A phenylalanine on a loop, in a patch rich in lysines, is the landmark of the site we are looking at. Our target is a TfoX N-terminal domain-containing protein from Bacteroidota, and our binder is a helical miniprotein of 92 residues. The structures and binding effects are all computed, not measured, so they may be mistaken.

Here is the target: MTAAETQFDAMAQALEGAEDVTRGKLFGHPSLQVKGKAFALRYHDELVFKLGRSRVDDLLATHPEAVRFDPSGKGRAMKDWLHVPLSLGVDWLAWAESARKFVHDHA

And here is the starting binder: MSLEEKERELLRELRREAKEVGDAVEVFEKYYEKVMKGPESVKSLSILVQFLKLIDYALEKVKDEKKREILEDMAEAVLRLQDKIEEGDSNQ

Here is the predicted structure of the unmutated complex.
């Protein structure tokens, strides 16, 4: 089991049921969803969060290892979605909750 | 028939046809055209959410890498349109 699988399962366990959060898929990858919309994704061995353009822009300015999510790898990065390696070492549950709130409030 | 009923009918037909063909890609390509290029009345946020879920369900079953790439590209396009509609609605 990878670090990303472990961390994703921890976020899911903490948020599932109590926050109207469910597990699902996005692009065939495991996701956490609220109101049927994905807000977090385990993309291979990394994590992806839908945080909104303003928050993504801020985080890119302060975390050089983060990138905008480009699901196809074809240069079509998505402005609301941040793609981050586990080595970033942030409070993953706080970021997951931020993403959940963003998606919930914009649903 | 209301918009929601039309949306449900479209998705029911997609699900039924996907089962009958056994390989969902051609069926999804057919319904992708209706969802993405149809009248504004069928581009609702509700139909985009459900269509995306059906594509991801198909990705659990399709093993051919070329067919998976087609489904992934469709899912990306649907998600982008969903995000664009949500951005426009937030200005209300």
């Amino acid at each position: 089991m990878t670090a990303a699988e472990t961390q994703f399962d921890a976020m899911a366990q903490a948020l599932e049921g109590a926050e109207d959060v469910t597990r699902g898929k996005l692009f065939g990858h495991p996701s956490l969803q609220v109101k049927g919309k994905a807000f977090a994704l385990r993309y291979h061995d990394e994590l992806v969060f839908k945080l909104g353009r303003s928050r993504v822009d801020d985080l890119l300015a302060t975390h050089p290892e983060a990138v905008r999510f480009d699901p196809s790898g074809k240069g079509r990065a998505m402005k609301d979605w941040l793609h981050v390696p586990l080595s970033l070492g942030v409070d993953w549950l706080a970021w997951a909750e931020s993403a959940r709130k963003f998606v919930h409030d914009h649903a | 028939m209301s918009l929601e009923e039309k949306e449900r009918e479209l998705l029911r037909e997609l699900r039924r046809e996907a089962k009958e063909v056994g390989d969902a890609v051609e069926v999804f390509e057919k319904y992708y055209e209706k969802v993405m290029k149809g009248p504004e009345s069928v581009k609702s946020l509700s139909i985009l959410v459900q269509f995306l879920k059906l594509i991801d369900y198909a990705l659990e079953k399709v093993k051919d890498e070329k067919k998976r790439e087609i489904l992934e590209d469709m899912a990306e396009a649907v998600l982008r349109l969903q995000d664009k509609i949500e951005e426009g609605d937030s200005n209300q």

That phenylalanine is the target's F27, and the binder meets it with helices 3 and 4. Each round makes substitutions in the current lead, the best design so far.

We begin with E60K, in helix 3, and E86D, in helix 4. E60 grazes the target's K25, while E86 rests against its K37 and forms salt bridges with K37 and K50. The predicted grip loosens. K60 finds no steady partner, and D86 keeps the bridges but loses the packing. Shorter reach or added positive charge could be responsible.

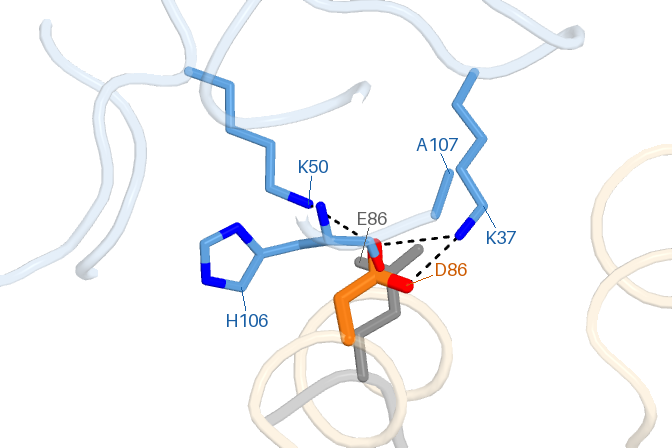
E86D near the target's K37 and K50, with the old side chain gray, the new one orange and target residues blue. Each close-up shows one of several predicted models, with close polar atoms joined by dashes; only those that persist from model to model count as bonds in the text.

Round two combines E60K with D73K and A75G in helix 4, where D73 pairs with the target's K74 and R76, and A75 lies against its F27. Modelled binding is far poorer, with no dependable placement of the binder. Plausibly, lysine repels the former partners, while glycine removes packing and destabilizes the helix.

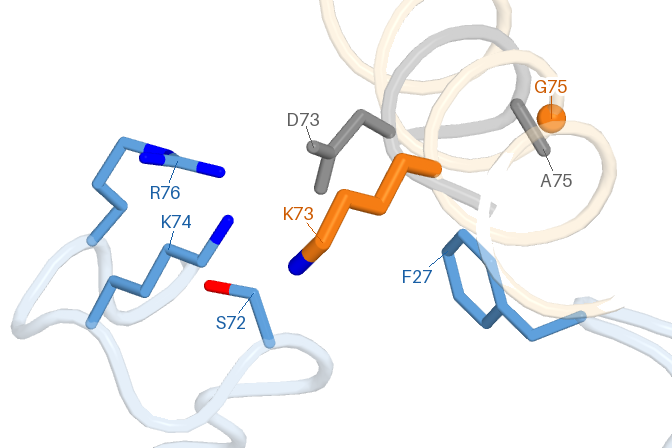
D73K and A75G, laid onto the earlier pose, near the target's F27, K74 and R76.

Now take E72I, in helix 4, where the glutamate only brushes the target's F27. The prediction is favorable, and this becomes the current lead. I72 packs against the target's S72. A nonpolar side chain probably suits this edge of the phenylalanine patch better than a charge that needs water.

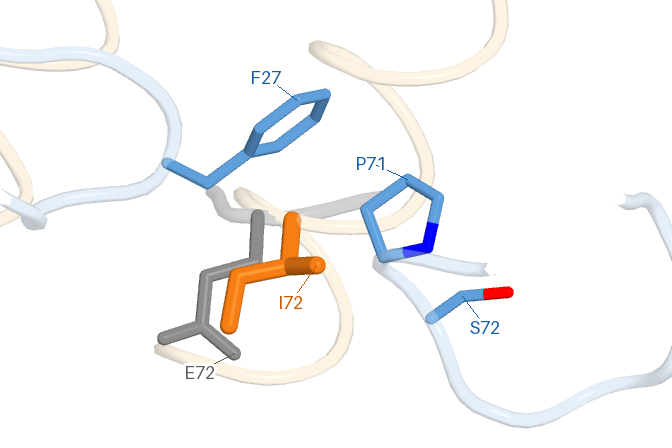
E72I beside the target's F27, P71 and S72.

Round four brings D56N, E69Q and E76T. D56, in helix 3, hydrogen-bonds to the target's backbone at F27 and G28. In helix 4, E69 pairs with the target's K74, while E76 pairs with its R76, hydrogen-bonds to its S72 and lies against its F27 and P71. The variant is predicted to bind less strongly. N56 keeps the backbone bonds, but Q69 shifts to the target's S72 and T76 reaches only its M78. Losing acids opposite a basic surface may be the cost.

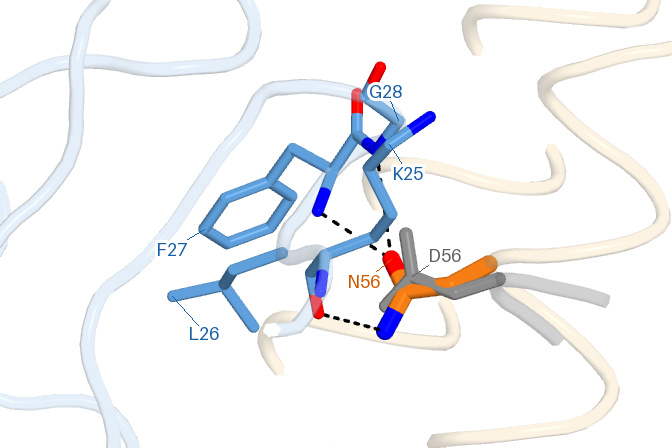
D56N at the target's K25, L26, F27 and G28.

Next come E69D, I72N and Q82R, all in helix 4. E69 pairs with the target's K74, I72 leans on its S72, and Q82 skims its K37. Computed engagement falls sharply. D69 keeps the salt bridge, but N72 gives up the packing, and R82 puts positive charge beside the target's K37 and K50, which likely repel it.

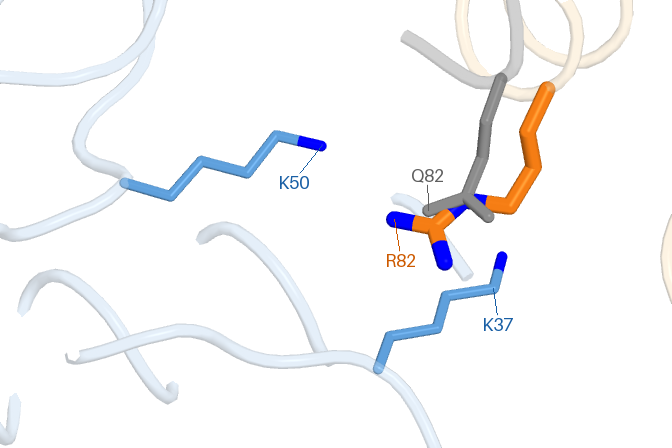
Q82R near the target's K37 and K50.

Round six tests E76D alone, shortening the glutamate that touches the target's F27, P71, S72 and R76. This weakens predicted binding. Aspartate retains only the salt bridge to R76. So charge is apparently not enough, and glutamate's extra methylene lets it pack and hydrogen-bond too.

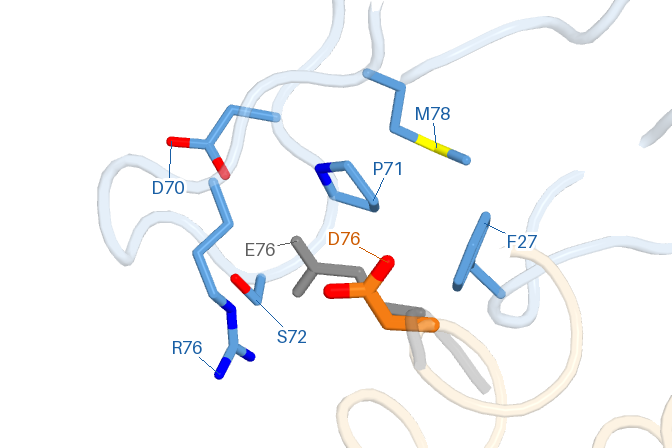
E76D among the target's F27, P71, S72 and R76.

We move to helix 1 for L3E, where the leucine has no lasting target contact. The modelled grip stays about the same, so the substitution is set aside. The glutamate finds no partner either.

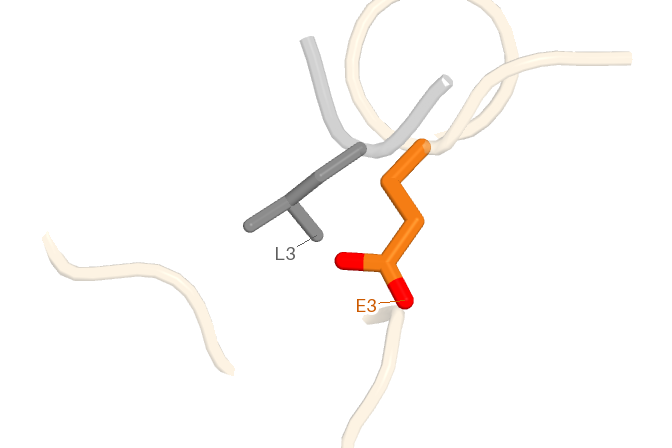
L3E, with no target residue close enough to draw.

Round eight makes V49I and D56E in helix 3. V49 rests on the target's K37, and D56 lies along its K25 and L26, bonding to the backbone of F27 and G28. The pair leaves predicted binding essentially unchanged and is not kept. Both longer side chains do much the same jobs, with E56 also touching F27.

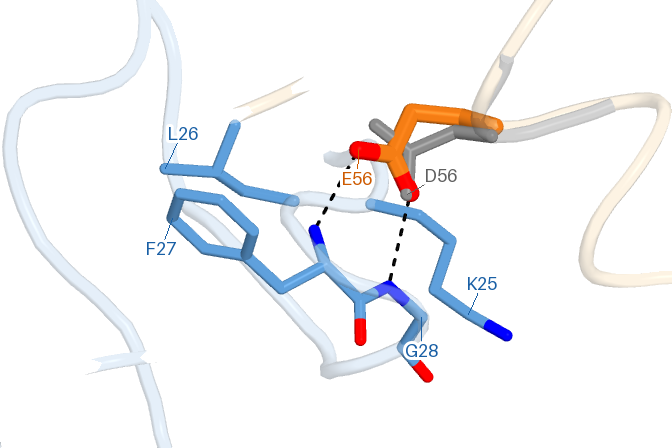
D56E along the target's K25, L26, F27 and G28.

Consider V49L, E69W and L79D. V49 touches the target's K37, E69 pairs with its K74, and L79, in helix 4, nestles against its F27, M78 and W81. The prediction is strongly unfavorable. L49 keeps its contact, W69 loses the salt bridge, and D79 hydrogen-bonds to W81 but leaves F27. Putting a charge into that nonpolar cluster is a likely penalty, though it is not tested alone.

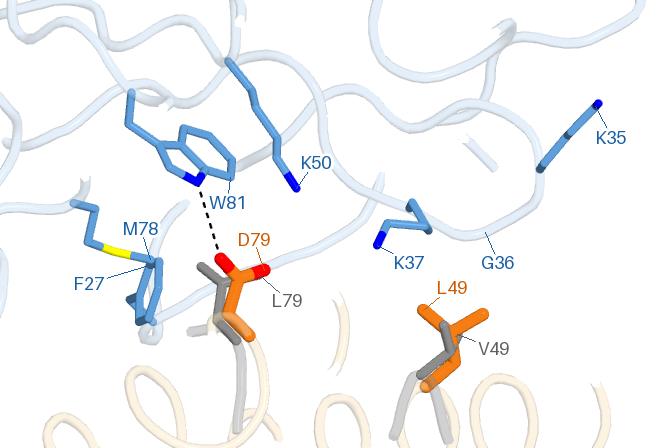
L79D and V49L near the target's F27, K37, M78 and W81.

Round ten joins E76Y with L45H and K53R in helix 3. L45 lies against the target's K37, K53 against its G36, and E76 holds its S72 and R76. The variant is expected to bind more weakly. H45 and R53 make only glancing contact. Y76 packs on the target's P71, R76 and M78 but cannot form a salt bridge, so bulk may be a poor trade for charge.

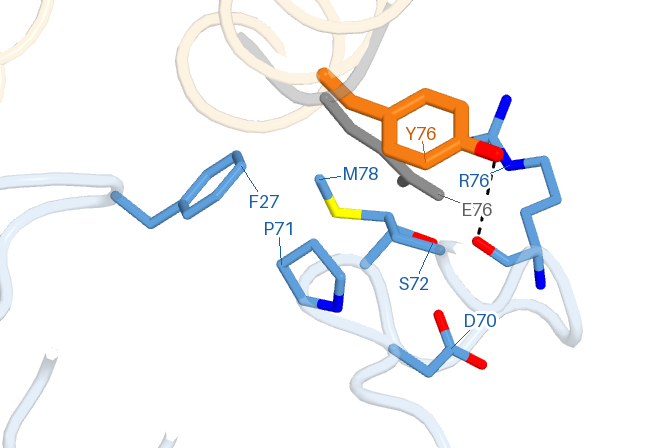
E76Y among the target's P71, S72, R76 and M78.

Then we have K53R, E76L and L79R, replacing the lysine on the target's G36, the glutamate paired with its R76, and the leucine on its F27, M78 and W81. Modelled engagement drops steeply, and no reliable pose emerges. The likely trouble is grease where an acid fitted and charge where grease fitted.

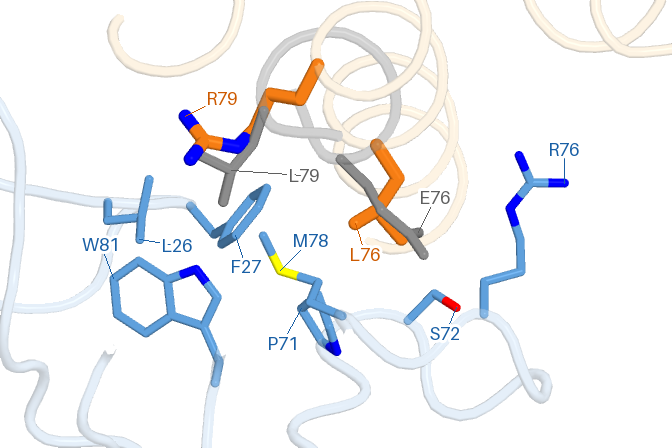
E76L and L79R near the target's F27, R76, M78 and W81.

Round twelve tries S44V, I72E and L79W. S44, in a binder loop, has no steady partner, I72 touches the target's S72, and L79 sits in its nonpolar cluster. Predicted binding weakens greatly, leaving the pose uncertain. Tryptophan may be too large for leucine's place, but the set also undoes the earlier gain at binder position 72.

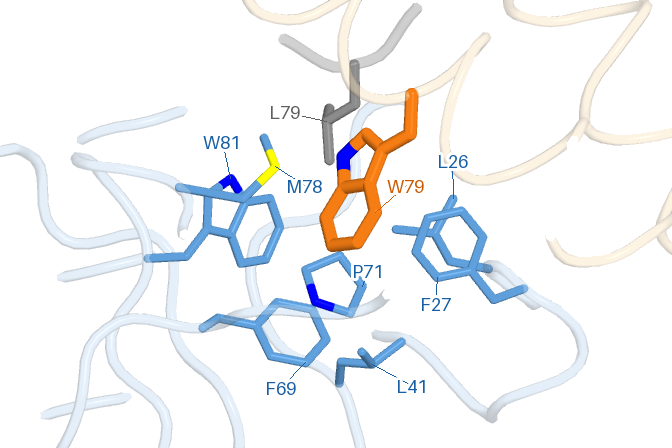
L79W among the target's L26, F27, M78 and W81.

Now V21S accompanies V49I and D56E. V21 is in a binder loop without steady target contact, V49 meets the target's K37, and D56 holds its F27 and G28 backbone. The predicted grip tightens, and all three pass into the current lead. I49 and E56 preserve those contacts, and the binder's L79 regains the target's L26. The difference from round eight is S21, yet it has no steady partner, so the contacts do not explain the gain.

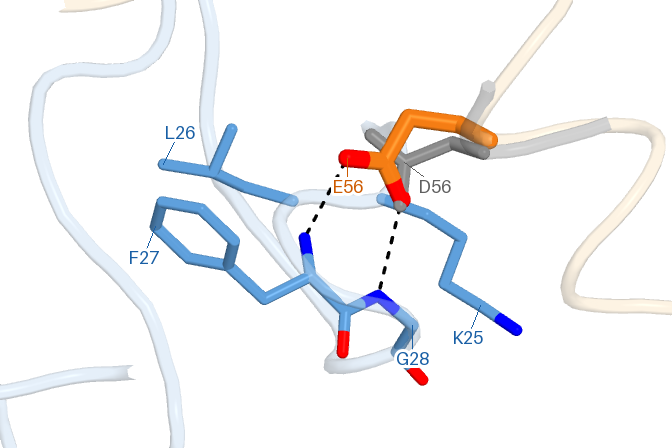
D56E beside the target's K25, L26, F27 and G28.

Round fourteen makes L52V in helix 3 and D83E in helix 4. L52 grazes the target's L26, and D83 pairs with its K50, near its D80. These substitutions worsen modelled binding. V52 still grazes L26, while E83 keeps the bridge and adds a hydrogen bond to the target's W81. Nothing in those contacts accounts for the decline.

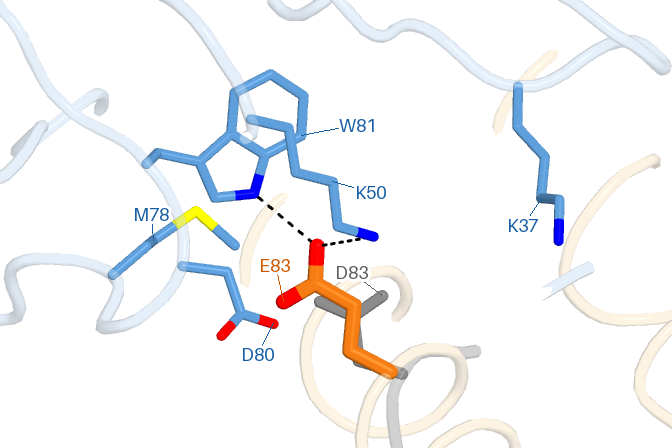
D83E near the target's K50, D80 and W81.

We turn to E69S and E87D in helix 4, whose glutamates pair with the target's K74 and K79, respectively. The prediction is neutral, and the current lead stands. S69 hydrogen-bonds to K74, and D87 no longer reaches K79. These outlying salt bridges seem dispensable, perhaps because water competes for them.

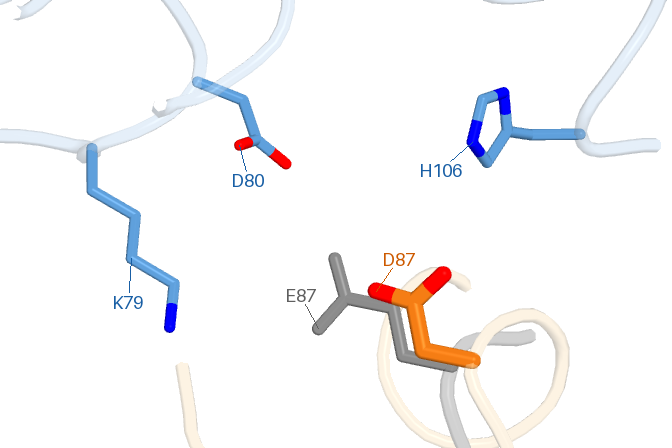
E87D near the target's K79 and D80.

Round sixteen combines S41I, E56D and D83K. S41, in helix 2, has no lasting contact, E56 holds the target's F27 and G28 backbone, and D83 pairs with its K50. The variant is predicted to bind far less strongly, with no trustworthy pose. Earlier leads tolerate D56, so suspicion falls more on the binder's K83 facing the target's K50, though S41I could contribute.

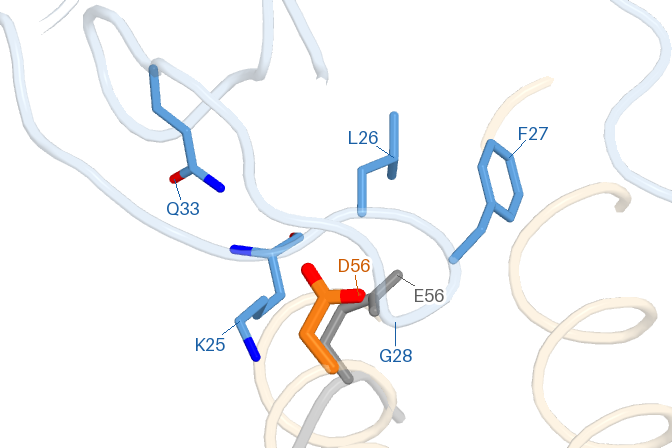
E56D, laid onto the earlier pose, near the target's K25, L26, F27 and G28.

Now take G38M and P39A in helix 2, where neither original residue steadily touches the target. Computed engagement improves, and both are kept. M38 and A39 make no steady contact either, but the binder's L52 settles on the target's L26, and its E56 and I72 on F27. Glycine and proline often disrupt helices, so replacing them may steady the scaffold.

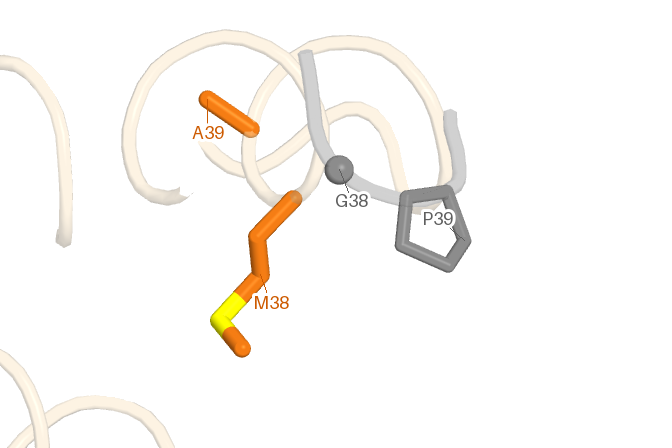
G38M and P39A, with the old binder laid onto the new pose and no target residue close enough to draw.

That gives our best design, carrying V21S, G38M, P39A, V49I, D56E and E72I. It is predicted to bind far better than the start, with a confidently modelled interface.

Here is its sequence: MSLEEKERELLRELRREAKESGDAVEVFEKYYEKVMKMAESVKSLSILIQFLKLIEYALEKVKDEKKREILIDMAEAVLRLQDKIEEGDSNQ

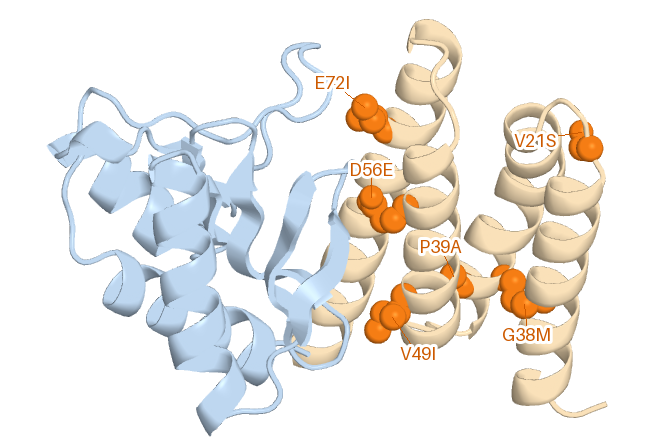
The final complex, with the target pale blue, the binder pale orange and the changed side chains as orange spheres.

So what does this target want? The predictions favor a nonpolar collar around its F27, built from the binder's L59, I72, A75 and L79, with L79 also reaching the target's L26 and M78. Every set that puts charge or bulk at binder position 79 fares much worse, although none isolates it.

Around that collar, the predictions favor acids. The clearest case is the binder's E76, long enough both to pack and to pair with the target's R76. The binder's D73 faces the target's K74 and R76, its D83 faces K50, and its E86 faces K37. At binder position 56, either aspartate or glutamate can hold the target's backbone, and at 49 either valine or isoleucine can rest on the target's K37. Binder positions 69 and 87 look more forgiving, and helix-friendly residues behind the interface seem to help. What the predictions advise against is shortening the binder's E76, disturbing the nonpolar collar, or aiming positive charge at the target's lysines and arginine.